# Reading mutations at a nanobody interface

The target is the DNA mismatch repair protein MutS-like N-terminal domain-containing protein from Bacteroidales.

Target sequence: MNGKPNVEPPWMSLKRLIETRMVEILCKEQGNRKYIRLYGAGEYWHAYEESACQLSRIFTECETALFRHKDYPFPVVMVSIPDSELRTYIRQHIPVCDKPDYKKLLVAELSVSEYRAWHEHAVKEFL

Starting nanobody, numbered sequentially rather than by an antibody scheme: DVQLVESGGGLVQAGGSLRLSCAASGFNFSKYIMYWGRQAPGKGREWVSGIRSSGGRTYYADSVKGRFTISRDNAKNTLYLQMNNLKPEDTALYYCARDDLGEDFEEYWGQGTQVTVSS

Predicted structure:
Amino acid sequence: MNGKPNVEPPWMSLKRLIETRMVEILCKEQGNRKYIRLYGAGEYWHAYEESACQLSRIFTECETALFRHKDYPFPVVMVSIPDSELRTYIRQHIPVCDKPDYKKLLVAELSVSEYRAWHEHAVKEFL
Amino acid sequence: DVQLVESGGGLVQAGGSLRLSCAASGFNFSKYIMYWGRQAPGKGREWVSGIRSSGGRTYYADSVKGRFTISRDNAKNTLYLQMNNLKPEDTALYYCARDDLGEDFEEYWGQGTQVTVSS
Repeated sequence: MNGKPNVEPPWMSLKRLIETRMVEILCKEQGNRKYIRLYGAGEYWHAYEESACQLSRIFTECETALFRHKDYPFPVVMVSIPDSELRTYIRQHIPVCDKPDYKKLLVAELSVSEYRAWHEHAVKEFL
Repeated sequence: DVQLVESGGGLVQAGGSLRLSCAASGFNFSKYIMYWGRQAPGKGREWVSGIRSSGGRTYYADSVKGRFTISRDNAKNTLYLQMNNLKPEDTALYYCARDDLGEDFEEYWGQGTQVTVSS
């Protein structure tokens, strides 16, 4: 039985992003204390780890997901917001990089301890 | 083992309503994207509606927006599809599916429940 739809579901582009770019994305998050990096997929924008932590502080109704990736030894925390929410925010906070499927926002510095506490809480809540 | 069992299909007149259920077992239901797809005779599968693990984000194909409502009850490991104002073109085998963002990237789906809409 063919299980996959002819027309791609909107979350399938997110699956491709995760499958193909996760190592690159997580590498960029190492040592990231002042940027939110956002990746567009499906009518949503997604951020990972340090960027996800910062995004969740700005958008209280964001969606959080936890997953494992074969090439990364820890659970990955992803935070997602709708495109409409991001468009409203960036009218008042101009991105330092603004591409169709990628945006980079400058934000107040995130300490390593704040990120680690947030990540630990997120992992416990979803495990 | 992963099991997805659909129910609630049947024969209904155009304009009518049906509520489909999908009972899930063998996995942590609350962690997964769940969706409904359908396959009409002689056609390929099409996705109908999806819902993220928290239940906060829902998705609908344009052909069903405003008529169908997806929901989930994570405490009961059950996915639902409320179908209102049914049309003959909604006739299909409806199946629920589990999708994954994780390292396996495997989909699982049930055998389906038949929905037939007469004019």

All structures and changes in binding described here are computed predictions, not measurements.

## The three binding loops

Problem 1. The starting nanobody has no reliable placement on the target, so its contacts are unknown. How does p.Arg52Asp + p.Phe105Tyr, in CDR2 and CDR3 respectively, compare with it?

Solution. The variant ranks worse, and the start remains the parent, the best design so far on which each round builds. The variant cannot be placed reliably either, so no contacts explain the effect of reversing a charge and adding a hydroxyl.

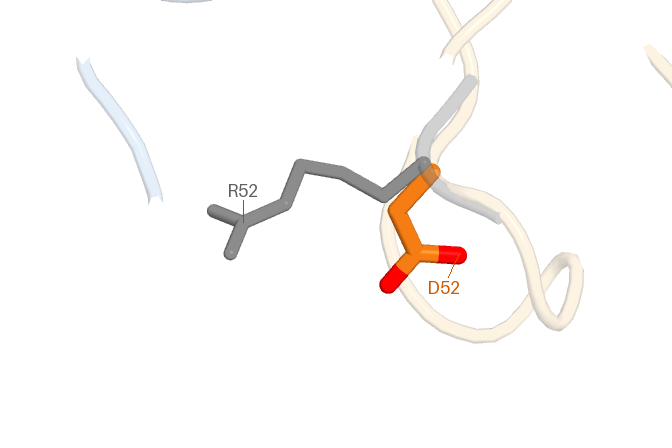
The site of p.Arg52Asp with the parent laid onto the variant's pose, old side chain gray and new orange; target residues, blue in close-ups, are too distant to be drawn here. Dashes in these pictures mark polar contacts in a single prediction; the text goes by what most predictions agree on, which may be fewer bonds.

Problem 2. Neither Ile33 in the binder's CDR1 nor Tyr59 in its CDR2 has known partners. What follows from p.Ile33Trp + p.Tyr59Met?

Solution. The pair is expected to reduce affinity and is dropped. The pose remains uncertain, and the two mutations cannot be judged separately.

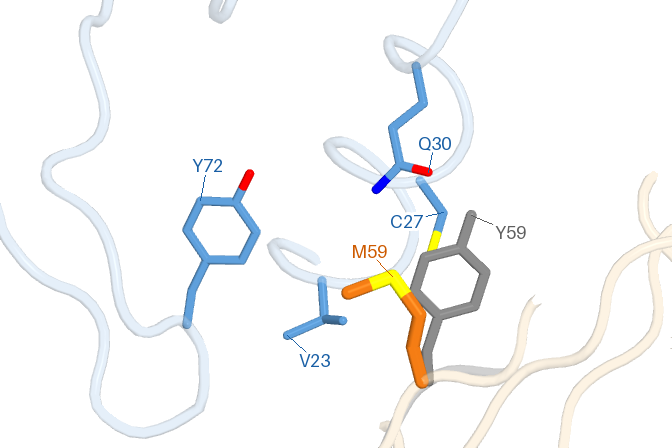
The site of p.Tyr59Met, with the parent laid onto the variant's pose and target Val23, Cys27, Gln30 and Tyr72 drawn.

Problem 3. The binder's Phe105 also lacks assigned contacts. How does p.Phe105Pro fare in CDR3?

Solution. It ranks worse, so the parent stays. Proline restricts the backbone and may disfavor a useful loop shape, but there is no dependable complex to check this against.

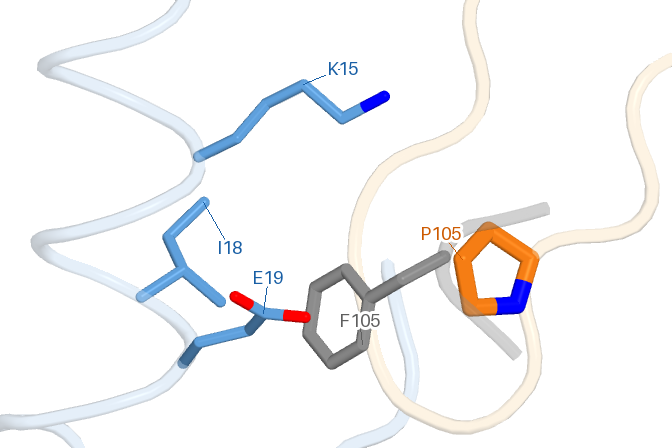
The mutation p.Phe105Pro, shown with target Lys15, Ile18 and Glu19.

Problem 4. What happens when p.Glu103Tyr replaces a CDR3 acid, its partners unknown, with an aromatic ring?

Solution. Predicted affinity falls, and Glu103 is retained. With neither design convincingly docked, the cause is unclear.

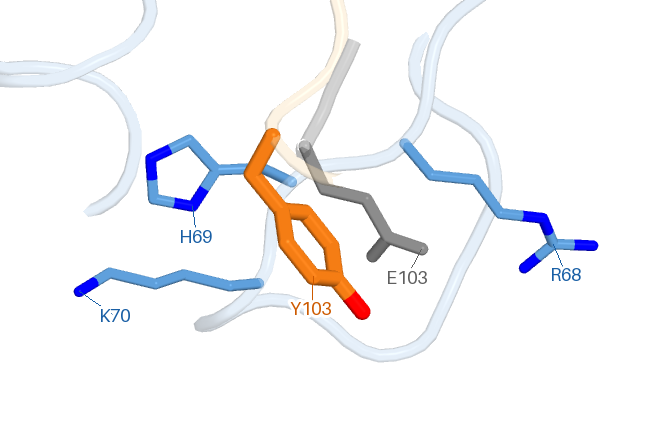
The mutation p.Glu103Tyr, shown with target Arg68, His69 and Lys70.

Problem 5. The mutation p.Ile33Leu moves the branch point of a CDR1 side chain that has no established contacts. How does it compare?

Solution. It ranks better and becomes the parent. The nanobody now adopts a credible pose, with its Leu33 against target Trp11. Since the two isomers are similarly hydrophobic, the likely difference is shape: leucine, branching farther from the backbone, may fit the indole ring better.

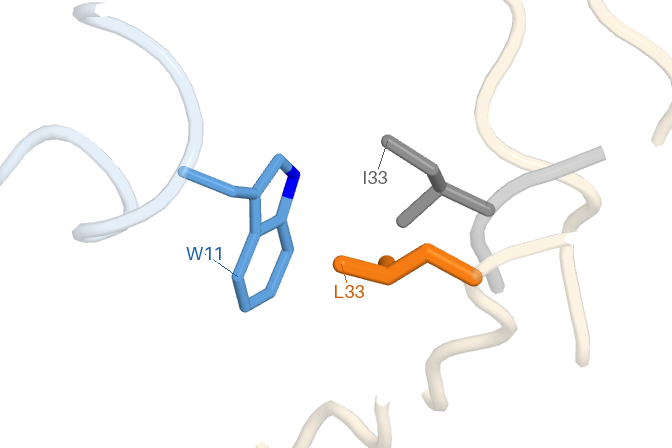
The mutation p.Ile33Leu beside target Trp11.

## Around the target's Trp11 helix

Problem 6. The binder's Asp99, in CDR3, forms a salt bridge with target Lys15. What does p.Asp99Phe do?

Solution. It is expected to enhance affinity and is carried forward. The new ring rests against target Trp11 and Lys15. Lysine has a long hydrocarbon stem beneath its charge, and covering that stem together with the tryptophan is probably worth more than the salt bridge.

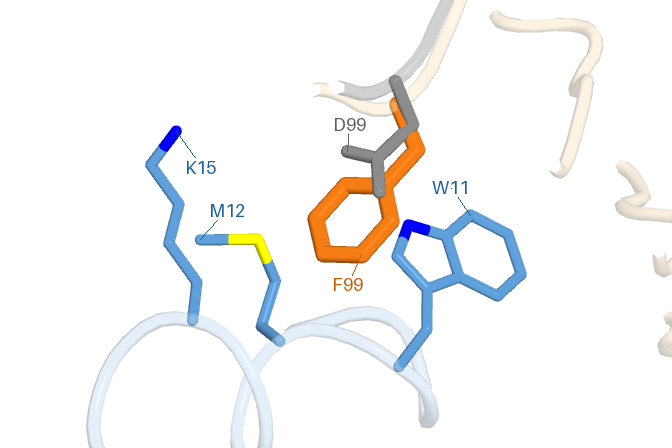
The mutation p.Asp99Phe with target Trp11, Met12 and Lys15.

Problem 7. The binder's Asn28, in CDR1, hydrogen-bonds to the backbone of target Glu125, while its Tyr59 lies against target Pro10 and Trp11. Where does p.Asn28Lys + p.Tyr59Lys rank?

Solution. It ranks worse and is set aside. Binder Lys28 bonds to the backbone of target Leu127. Binder Lys59 still touches target Pro10, but leaves Trp11 and forms a salt bridge with Glu43. Meanwhile, binder Arg57 loses its own bridge to that glutamate and meets target Pro82, and framework Trp47 loses a hydrogen bond to the backbone of target Val7. The new bridge may simply displace an existing one at the cost of aromatic packing, though either mutation could be responsible.

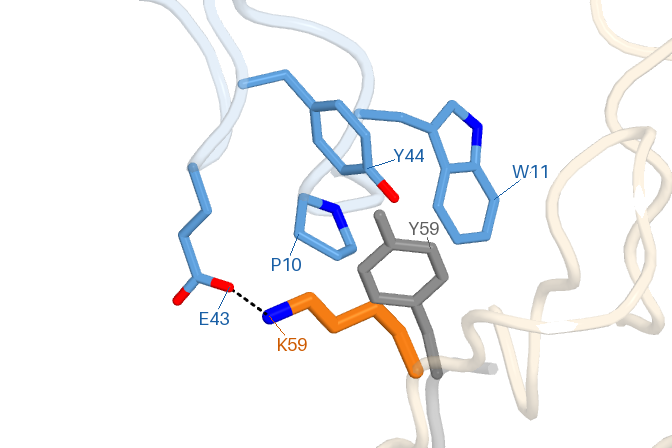
The mutation p.Tyr59Lys with target Pro10, Trp11, Glu43 and Tyr44.

Problem 8. In CDR3, Phe99 covers target Trp11 and Lys15, and Glu103 leans on target Lys70. What is the effect of p.Phe99Asp + p.Glu103Ile?

Solution. The variant ranks far worse and is discarded. It no longer has a trustworthy pose. Undoing the gain of round 6 probably contributes, but an earlier parent held its pose with Asp99, so Ile103 may add to the damage.

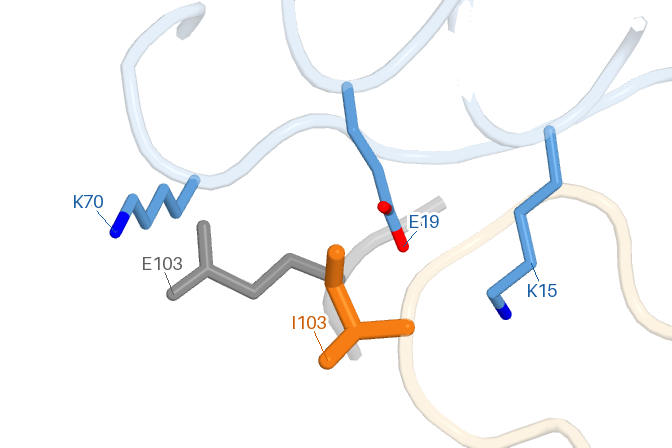
The mutation p.Glu103Ile with target Lys15, Glu19 and Lys70.

## Along the target from Glu63 to Lys70

Problem 9. Binder Glu103 still lies against target Lys70. What comes of shortening it with p.Glu103Asp?

Solution. The ranking is essentially unchanged, and the parent keeps glutamate. Binder Asp103 makes a backbone-to-backbone hydrogen bond with target Arg68, touches His69 and Lys70, and bonds to the Lys70 backbone. Additional contacts need not mean higher predicted affinity.

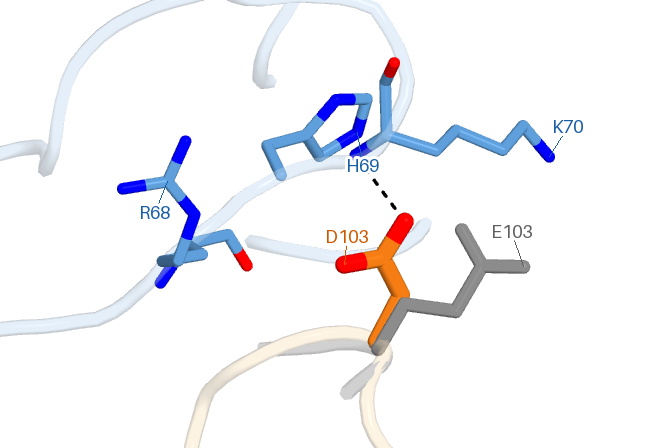
The mutation p.Glu103Asp beside target Arg68, His69 and Lys70.

Problem 10. In CDR3, Gly102 only grazes target Ile18, Phe67 and Arg68, and the binder's Phe105 has no lasting contact with the target. How does p.Gly102Asp + p.Phe105Met fare?

Solution. The pair ranks better, and both mutations enter the parent. Binder Asp102 settles against target Phe67 and hydrogen-bonds to the Arg68 backbone. Binder Met105 finds no consistent partner, and binder Lys31 loses a salt bridge with target Glu125. The new contacts make position 102 the plausible source of the gain, but this round does not isolate it.

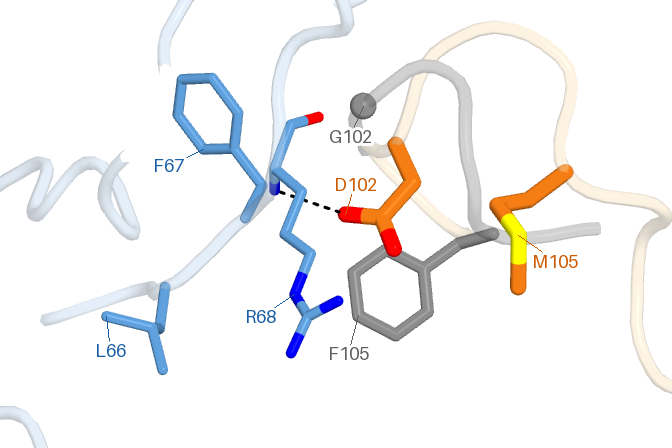
The mutations p.Gly102Asp + p.Phe105Met with target Leu66, Phe67 and Arg68.

Problem 11. Ser53 in CDR2 scarcely reaches target Glu63, while binder Glu103 now both touches target Lys70 and forms a salt bridge with it. What does p.Ser53Pro + p.Glu103Phe bring?

Solution. Together they are expected to enhance affinity, and both are kept. Binder Pro53 packs against target Glu63 as binder Ser54 gives up that role. Binder Phe103 lies along target Arg68, His69 and Lys70, making a main-chain hydrogen bond with Arg68. Proline may steady CDR2, and the ring may suit the histidine and the long stems of its neighbors. A ring alone is no guarantee, however: tyrosine here ranks worse in round 4, on a parent without a settled pose.

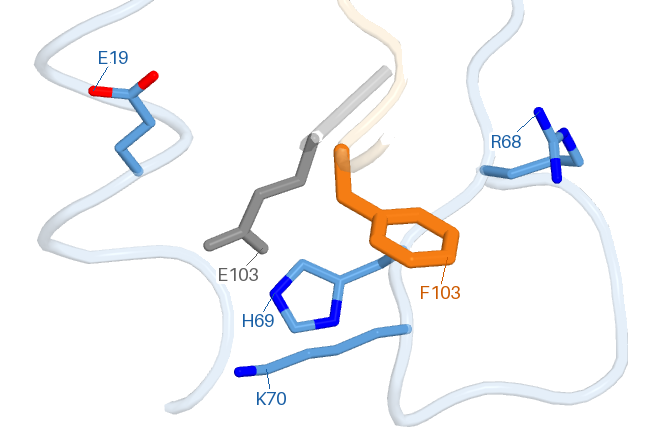
The mutation p.Glu103Phe with target Glu19, Arg68, His69 and Lys70.

Problem 12. Arg57 in CDR2 forms a salt bridge with target Glu43. Binder Asp102 touches target Phe67 and Arg68, engaging both the backbone and the charge of that arginine. How does p.Arg57His + p.Asp102Phe compare?

Solution. It ranks worse, leaving the parent in place. Binder His57 hydrogen-bonds to target Glu43 and touches Tyr44, binder Phe102 retains only target Phe67, and binder Phe103 gains contact with target Glu19. Both mutated positions lose their salt bridges, and the added packing apparently fails to compensate.

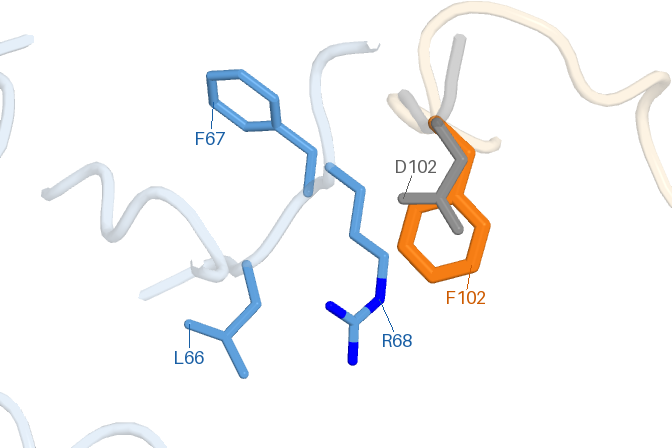
The mutation p.Asp102Phe with target Leu66, Phe67 and Arg68.

Problem 13. Ser54 in CDR2 now just brushes target Glu63. What results from adding a methyl group with p.Ser54Thr?

Solution. Predicted affinity stays about level, so serine remains. The threonine touches target Glu63 and hydrogen-bonds to it, and the contacts do not explain why this brings no benefit.

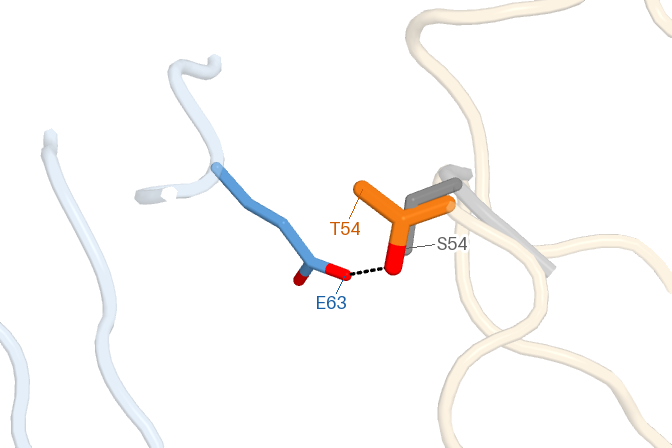
The mutation p.Ser54Thr beside target Glu63.

Problem 14. Binder Phe103 spans target Arg68, His69 and Lys70, with its backbone bonded to that of Arg68. Where does p.Phe103Asp rank?

Solution. It ranks worse, and phenylalanine is retained. The aspartate touches target His69 and Lys70 and bonds to the Lys70 backbone, but loses both the packing and the hydrogen bond with Arg68. Given that aspartate and glutamate rank alike in round 9, this suggests that the phenyl ring suits this loop better than either acid, despite the nearby positive charges.

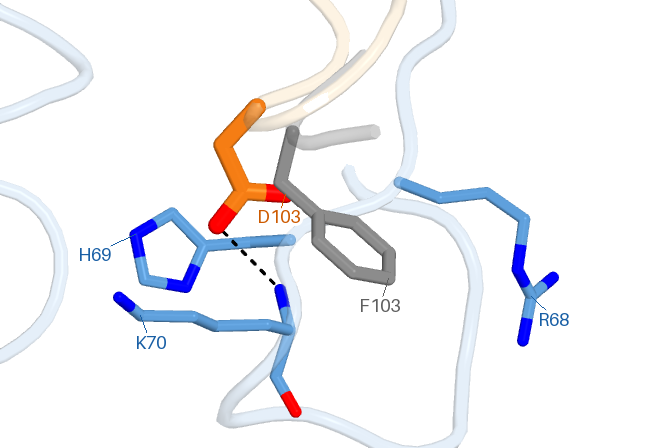
The mutation p.Phe103Asp with target Arg68, His69 and Lys70.

## The patches at target Pro10, Phe67 and Phe126

Problem 15. Binder Tyr59 rests on target Pro10 and Trp11, and binder Asp102 contacts target Phe67 and Arg68, with a hydrogen bond and a salt bridge to the latter. What follows from p.Tyr59Phe + p.Asp102Ile?

Solution. The pair is expected to reduce affinity sharply and is not kept. The binder can no longer be placed with confidence. Isoleucine cannot reproduce the aspartate's polar bonds, a likely cost that agrees with round 12, although the missing tyrosine hydroxyl may matter too.

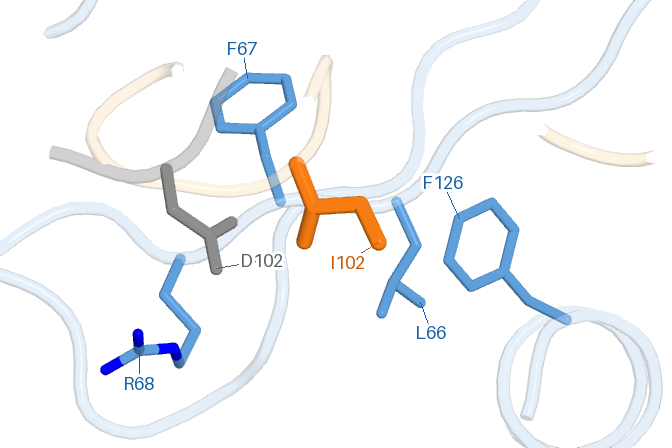
The site of p.Asp102Ile, with the variant laid onto the parent's pose and target Leu66, Phe67, Arg68 and Phe126 drawn.

Problem 16. Lys31 in CDR1 lies against target Phe126. How does p.Lys31Ser fare?

Solution. It ranks far worse, so lysine stays. No dependable pose remains. The parent already lacks this lysine's salt bridge to target Glu125, so its value may lie in the long stem covering the aromatic ring, which serine is too short to replace.

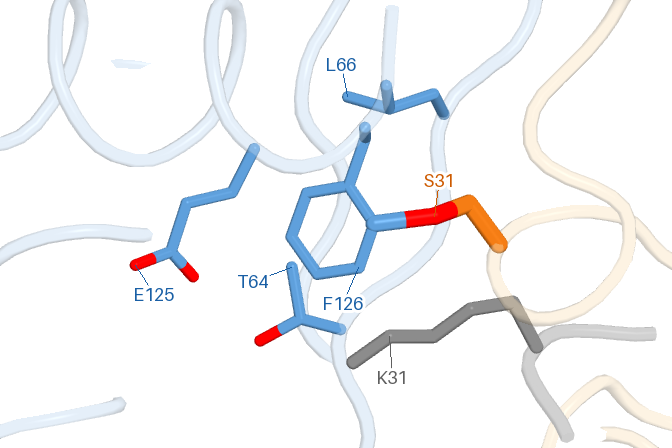
The mutation p.Lys31Ser with target Thr64, Leu66, Glu125 and Phe126.

Problem 17. With binder Tyr59 set against target Pro10 and Trp11, what does p.Tyr59Asp do?

Solution. A large drop in affinity is predicted, and the parent stands. The aspartate keeps contact with target Pro10 but not Trp11, and binder Asn28 loses a hydrogen bond to the backbone of target Phe126. A short acid probably covers this nonpolar patch poorly and may be repelled by target Glu43.

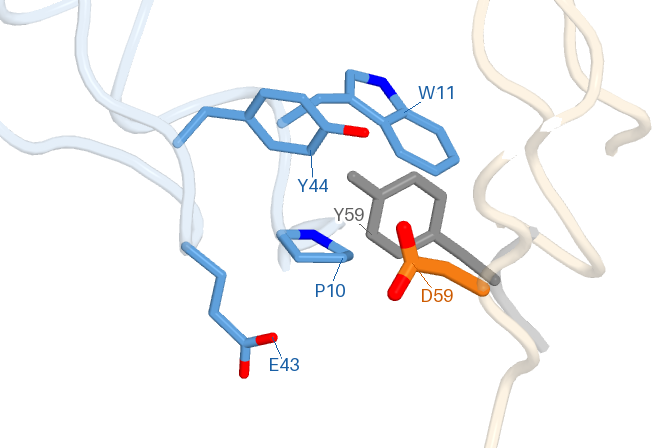
The mutation p.Tyr59Asp with target Pro10, Trp11, Glu43 and Tyr44.

## The whole interface

The best design is the parent from round 11, carrying p.Ile33Leu + p.Ser53Pro + p.Asp99Phe + p.Gly102Asp + p.Glu103Phe + p.Phe105Met. It ranks far better than the start, and its interface is predicted with confidence.

Final sequence: DVQLVESGGGLVQAGGSLRLSCAASGFNFSKYLMYWGRQAPGKGREWVSGIRPSGGRTYYADSVKGRFTISRDNAKNTLYLQMNNLKPEDTALYYCARFDLDFDMEEYWGQGTQVTVSS

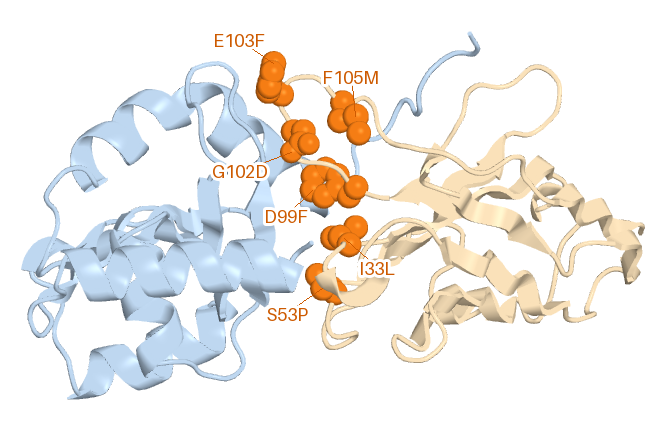
The whole final complex, target pale blue and binder pale orange, with side chains that differ from the start as orange spheres.

The predictions favor hydrophobic cover for the helix around target Trp11, supplied by the binder's Leu33, Tyr35, Trp47, Tyr59 and Phe99. Single mutations support leucine over isoleucine at 33, and aromatic rings over aspartate at 59 and 99. Binder Leu101, which is never varied, extends this cover to target Leu14, Lys15, Ile18 and Phe67.

Along target Phe67 to Lys70, they favor a small acid at binder position 102 and phenylalanine at 103, with binder Asp102 and Asp104 both pairing with target Arg68. In CDR2, Arg52 and Arg57 meet target Glu63 and Glu43 respectively, and binder Pro53 adds packing on Glu63. Support for binder positions 52, 53, 57 and 102 comes only from paired mutations. Target Phe126 is held by the binder's Asn28, Lys31 and Tyr32, with the long lysine strongly preferred to serine.

The modelled results argue against acids at binder positions 59 and 99, shortening the side chain at 31, and, less directly, hydrophobic replacements at 102. They also favor keeping a well-packed aromatic ring over trading it for a charge simply because an opposite charge lies nearby.